Mutational analysis of a minibinder against a Roadblock/LC7 domain protein

The target was a Roadblock/LC7 domain-containing protein from an unclassified member of the Nitrososphaerota. The site was a helical surface rich in methionine, bordered by acidic residues, serines and a basic loop. Both the structures and the changes in binding were computed predictions, with nothing measured experimentally.

Target sequence: MLEVPKNIEPGFFCDKSILEHGIEFIGLINKRGRMEGAIFNNDINLTGERKEMYMMELRLQSSMQSDFDSELGPVSYNVTERGKSKFVSILNFPYIVLAIMKKSKDHIAVIGKIKTALRNFQNFNQESTVQKSGQV

Starting minibinder, 79 residues: MNALEQAQAIADKTEVIVSGNPELAKAARYAKREMKKFTKEVTDGDDEDLDDDQLRLLGQLYLKLLAKSLQAARERMKQ

Co-folded model of the target and the binder:
């Protein structure tokens, strides 16, 4: 039943079923450090200016890491293990996808699911753009 | 001056103030370079102007990076 383009949450790249892979929170951070969309069972435990500063710090981290791209290659993702959870930031220019999961979850498998959803969404947008330009 | 321009001015003055100390000067230049790069990334190819809240956050982040970089340099000098 689910048609990928029609079931995508507004302002996001996938539907709520992504949470079934062990994701407690997943959000899309634009290059200005703003959360453009999020899907969650439990919201990130940050509010107001603290949340915005955190998002901007993730963007700055990505920027500083890219200083070594010519030597070491681009960063694919970061994993930060905290007291109760793992914070995964997936770099998919111009966005960062932030996913929060329990420490026991296999973050490699979860990242794979997220990358698949991102790839499918990007293909849909490219196909839609071609249709608008009169190409079939 | 907006908050980001104020932070840039503080960073410029800081670099002058510490210019006689190689480790501190290097830290100030590093923070300036990284924030110039980051600010360009945030604004490049975007038709939207930064609003006052975004400028304030960038300014705060700039000053935080400057302070942290200088602190790390001071700790290295103790070794």
């Amino acid at each position: 039943m689910l048609e990928v383009p029609k079931n995508i949450e507004p302002g996001f790249f996938c539907d709520k079923s992504i949470l079934e892979h062990g994701i407690e929170f997943i959000g899309l951070i634009n290059k200005r450090g703003r959360m453009e969309g999020a899907i969650f069972n439990n919201d990130i435990n940050l509010t107001g200016e603290r949340k915005e500063m955190y998002m901007m710090e993730l963007r700055l981290q990505s920027s500083m890491q890219s200083d070594f791209d010519s030597e070491l290659g681009p960063v694919s993702y970061n994993v930060t293990e905290r007291g109760k959870s793992k914070f995964v930031s997936i770099l998919n220019f111009p966005y960062i996808v932030l996913a929060i999961m329990k420490k026991s979850k296999d973050h490699i498998a979860v990242i794979g699911k997220i990358k698949t959803a991102l790839r499918n969404f990007q293909n849909f947008n490219q196909e839609s753009t071609v249709q608008k330009s009169g190409q079939v | 001056m907006n908050a980001l321009e104020q932070a840039q001015a503080i960073a410029d003055k800081t670099e002058v103030i510490v210019s006689g100390n190689p480790e501190l000067a290097k830290a100030a230049r590093y923070a300036k370079r990284e924030m110039k790069k980051f600010t360009k990334e945030v604004t490049d190819g975007d038709d939207e102007d930064l609003d006052d809240d975004q400028l304030r956050l960038l300014g705060q982040l700039y000053l935080k990076l400057l302070a942290k970089s200088l602190q790390a340099a001071r700790e290295r000098m103790k070794q």

In the starting model, helices 2 and 3 of the binder covered target M53, M56, L60 and M64, while the acidic loop between them faced target K31, R32 and R34. Each trial was made on the running best and compared with it.

In trial 1, F38->L greatly reduced predicted binding. The phenylalanine, on helix 2, had rested against target M56, R59, L60 and S63, whereas leucine reached only R59 and L60. Binder M35, L50 and Q60 also lost contacts, suggesting that the smaller side chain loosened the surrounding fit in this background. The starting design was kept.

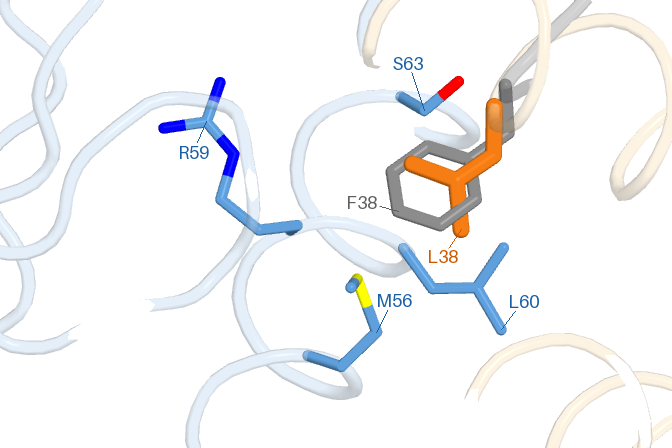
F38->L beside target M56, R59, L60 and S63, with the old side chain gray, the new one orange and target residues blue. In every panel, a dashed line is a polar contact in that particular model; a bond that most other predictions lack is treated as absent in the text.

Trial 2 combined A3->P/E48->D/L57->T, and predicted affinity fell. In the binder loop, the shorter aspartate gave up a salt bridge and a backbone hydrogen bond to target R32. On helix 3, threonine met target M53 and M56 in place of E52 and M53, bringing a polar group to a nonpolar patch. Either could have mattered, as could a proline in helix 1, although position 3 made no lasting target contact.

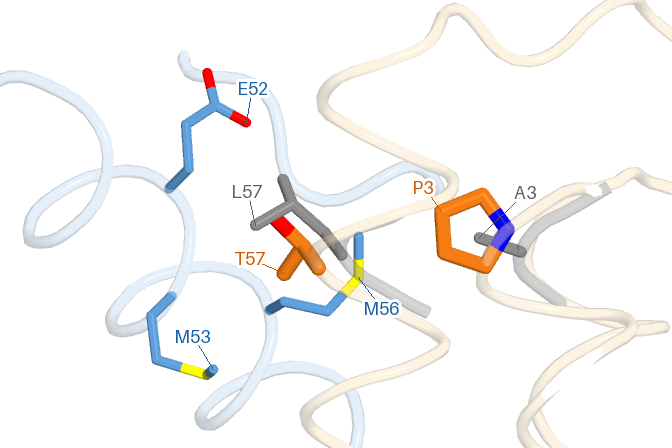
L57->T and A3->P, shown with target E52, M53 and M56.

With K37->Y in trial 3, predicted affinity decreased sharply. This helix 2 lysine had formed hydrogen bonds to target S66 and the backbone of S63, and a salt bridge to D67. The tyrosine variant could not be placed reliably, so its contacts were unknown, but a neutral ring is probably a poor substitute for a flexible, charged donor.

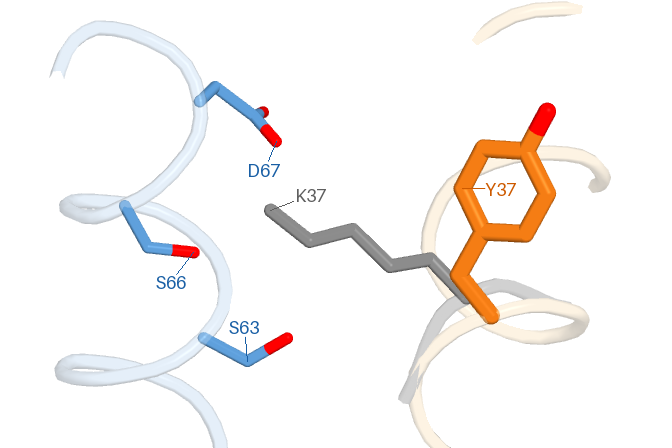
K37->Y with target S63, S66 and D67.

Trial 4, K26->A/Y30->N/F38->L, left predicted binding essentially unchanged and was not carried forward. On helix 2, position 26 had no persistent target contact, and Y30 had only grazed target M64. Binder L38 again reached just R59 and L60 of the target. Some contacts elsewhere disappeared, but new salt bridges joined binder R33 to target D67 and binder D49 to target R32. These may have compensated for the leucine, although neither accompanying mutation could be credited separately.

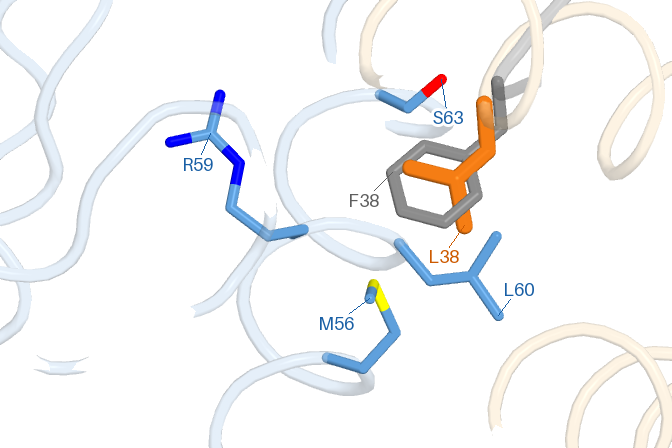
F38->L with target M56, R59, L60 and S63.

In trial 5, E34->N/E41->D/R56->K was predicted to be damaging. On helix 2, N34 stayed against target M64, but D41 lost the hydrogen bond to target S63. On helix 3, K56 failed to preserve the salt bridge to target E49. Both losses occurred with charge conserved, which suggested that reach mattered.

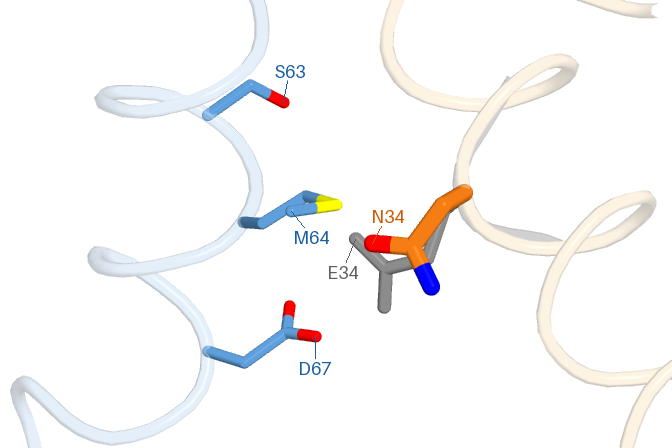
E34->N with target S63, M64 and D67.

Trial 6 introduced D46->K/Q54->I/L58->F, and predicted binding was reduced. The charge reversal in the loop removed a salt bridge to target R32, and binder L50 also left that arginine. On helix 3, I54 scarcely reached target R34, while F58 still met target M56. A lysine near the basic loop was plausibly unfavorable, but the mutations were not separated.

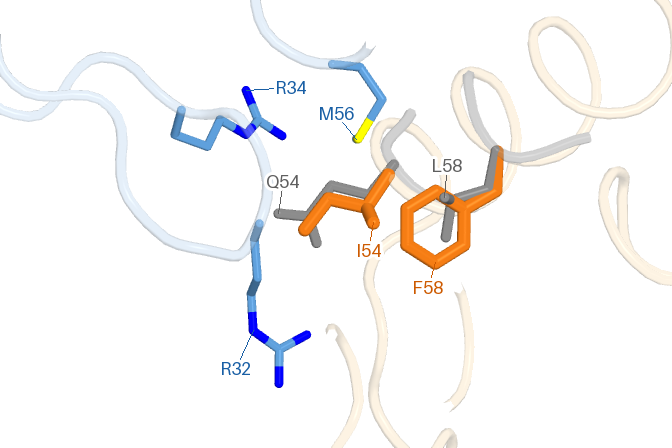
Q54->I and L58->F with target R32, R34 and M56.

D46->N, tested alone in trial 7, was predicted to be tolerated, and the running best stayed the same. The neutral asparagine lost the salt bridge to target R32, implying that this loop interaction contributed little by itself.

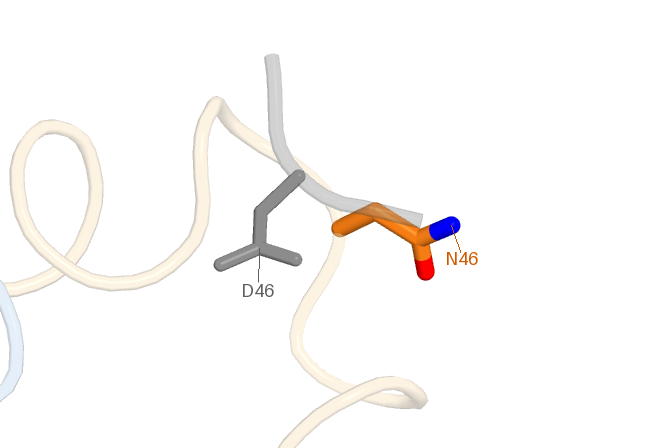
D46->N, with the old binder superimposed on the new pose and no target residue near enough to draw.

For E41->N/D49->Q/R56->K in trial 8, predicted affinity decreased. Binder position 49 remained marginal to target R32, whose salt bridge passed from binder D46 to D44. N41 lost the hydrogen bond to target S63, and K56 lost hold of target E49. The same losses had accompanied trial 5, making them the likelier causes.

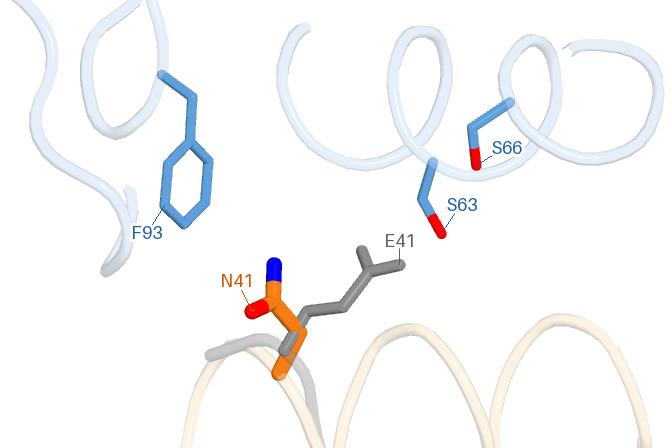
E41->N with target S63, S66 and F93.

Trial 9, L57->H/L58->M on helix 3, left predicted affinity about level and was not retained. Histidine kept target E52 and M53 and added a hydrogen bond to E49, while methionine took over the contact with target M56. Binder Q54 gained a hydrogen bond to the backbone of target R32, but binder D46 and Q60 lost contacts, so the changes may have cancelled.

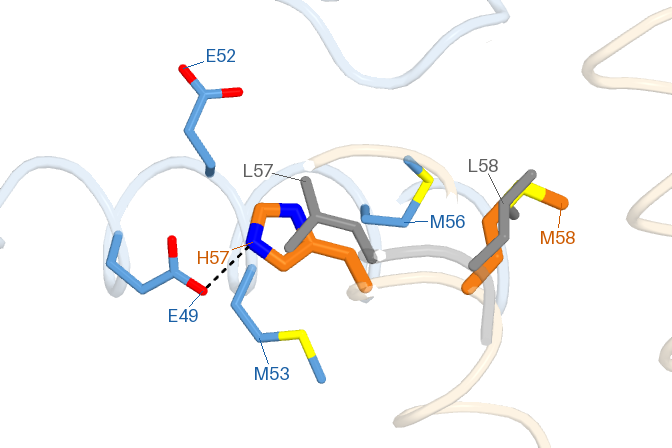
L57->H and L58->M with target E49, E52, M53 and M56.

In trial 10, Q54->E/Q60->K improved predicted binding and became the running best. These helix 3 glutamines had leaned against target R34 and M53, respectively. Their replacements kept those contacts and added salt bridges, from E54 to target R32 and R34 and from K60 to target E49. Matching the local charges appeared to outweigh contacts lost by binder D46, L50 and L61, although each mutation's share was unknown.

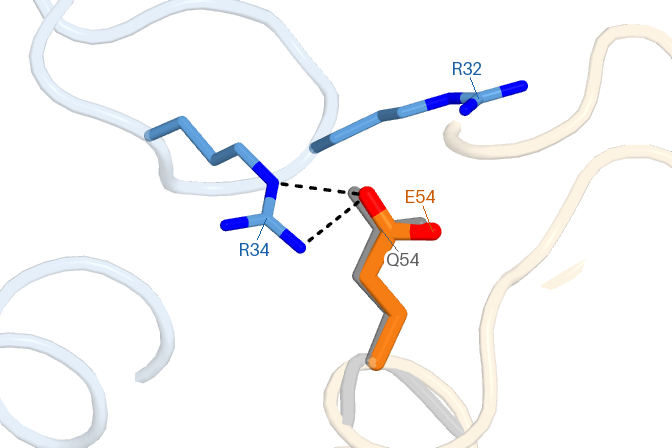
Q54->E with target R32 and R34.

Trial 11 added E34->N/L57->V/L65->H, and predicted affinity rose. Asparagine maintained contact with target M64 while removing a negative charge near target D67. Where leucine had lain against target E49 and E52, valine met E52, M53 and M56, a more nonpolar setting. Further along helix 3, histidine settled against target L60 and M64, where leucine had only brushed M64. Binder R33 also gained a salt bridge to target D67. Reduced repulsion and fuller coverage were both plausible explanations, and all three mutations were carried forward.

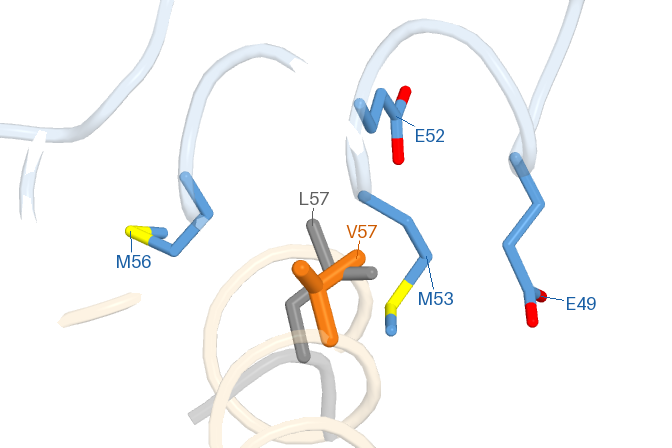
L57->V with target E49, E52, M53 and M56.

After R56->N in trial 12, predicted binding was about the same, and arginine was retained. The salt bridge from helix 3 to target E49 became a hydrogen bond. A neutral partner apparently sufficed, perhaps because binder K60 now also paired with that glutamate.

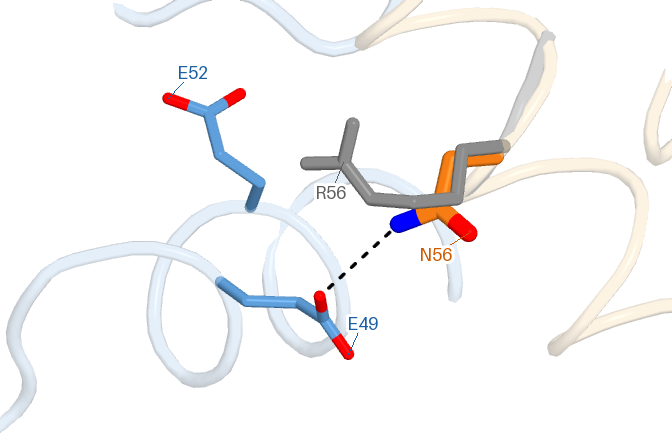
R56->N with target E49 and E52.

Trial 13, F38->W/D44->Y/D53->Y, was predicted to be severely damaging. Tryptophan retained only target L60 among the phenylalanine's partners, and binder M35 lost its contact with that residue. In the loop, Y44 lost the backbone hydrogen bond to target K31, while Y53 on helix 3 gained contact with target E52. The indole may have been too bulky, but removing acidic residues near the basic loop could also have contributed.

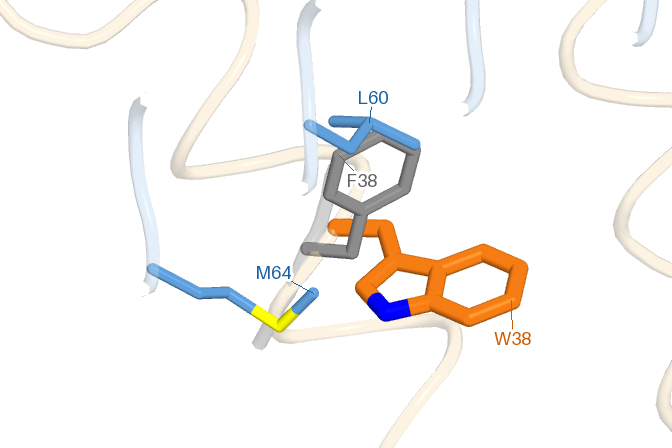
F38->W with target L60 and M64, the old binder superimposed on the new pose.

In trial 14, E41->T caused a steep fall in predicted affinity. Threonine lost the hydrogen bond to target S63 and only skimmed target K31, although binder L50 regained target R32. This single mutation supported the inference from trials 5 and 8 that shorter side chains could not span the gap from helix 2 to the serine.

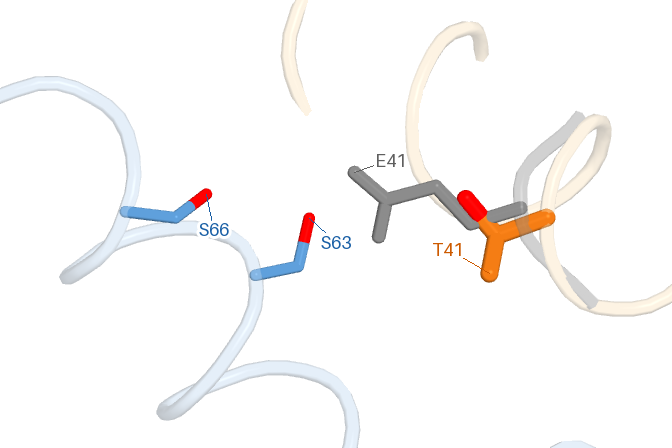
E41->T with target S63 and S66.

Trial 15 applied F38->L to the running best, and predicted affinity increased, so the mutation was kept. Leucine gave up target S63 but, unlike in trials 1 and 4, held M56 as well as R59 and L60. Binder Y30 also came to rest on target M64. The mutations accumulated since then may have seated the helices so that leucine fitted better.

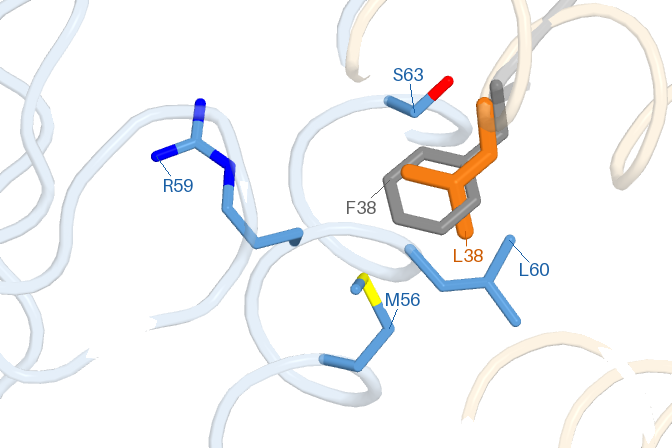
F38->L with target M56, R59, L60 and S63.

With L38->Y/E41->W in trial 16, predicted binding was greatly reduced. Tyrosine exchanged target M56 for S63. Tryptophan contacted target K31, R59 and F93 and made a backbone hydrogen bond to K31, but the hydrogen bond to S63 disappeared. Binder K60 also left target M53. The added aromatic surface on helix 2 apparently could not replace the interactions it displaced.

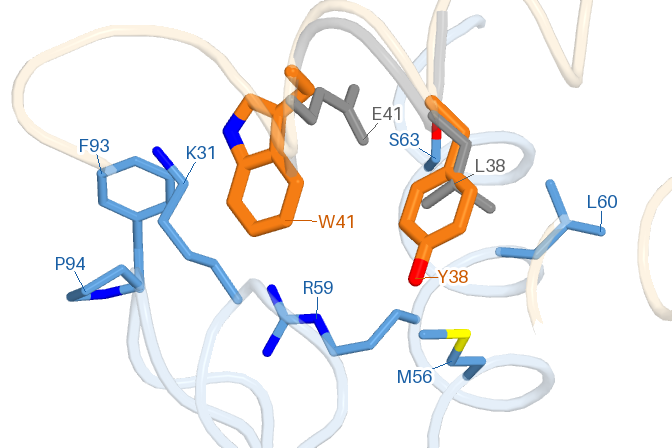
L38->Y and E41->W with target K31, M56, R59, L60, S63, F93 and P94.

The overall best design came from trial 15 and carried E34->N/F38->L/Q54->E/L57->V/Q60->K/L65->H. Its interface was modelled with confidence, and its predicted binding was far better than that of the starting design.

Final sequence: MNALEQAQAIADKTEVIVSGNPELAKAARYAKRNMKKLTKEVTDGDDEDLDDDELRVLGKLYLKHLAKSLQAARERMKQ

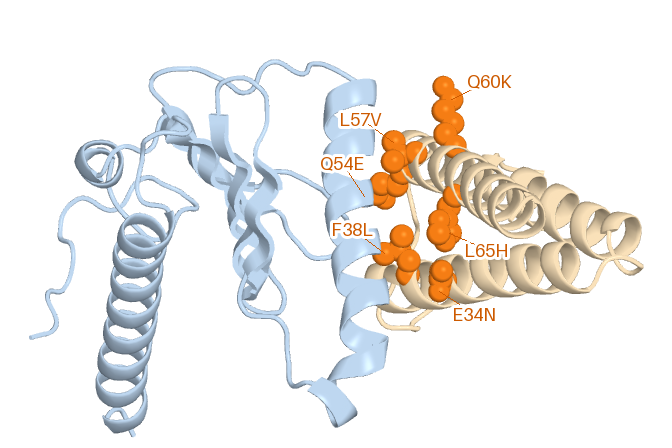
The final complex, with the target pale blue, the binder pale orange and side chains that differ from the start as orange spheres.

Taken together, the predictions favored a nonpolar center surrounded by matched polar groups. Binder M35, L38, V57, L58 and L61 covered the target patch formed by M53, M56 and L60, and binder Y30, N34 and H65 extended coverage to target M64. Position 38 was best served by phenylalanine or leucine, depending on the rest of the binder. The clearest polar preferences were for lysine at 37, facing target S63, S66 and D67, and glutamate at 41, reaching target S63. Combined mutations also favored an acid at 54 opposite target R32 and R34, a base at 60 opposite target E49, and a neutral residue at 34 near target D67. Binder positions 46 and 56 tolerated asparagine. The predictions argued against tyrosine at 37 and shorter side chains at 41 and, less certainly because they were tested only in combination, against larger aromatics at 38 or 41 and added positive charge facing the target's basic loop.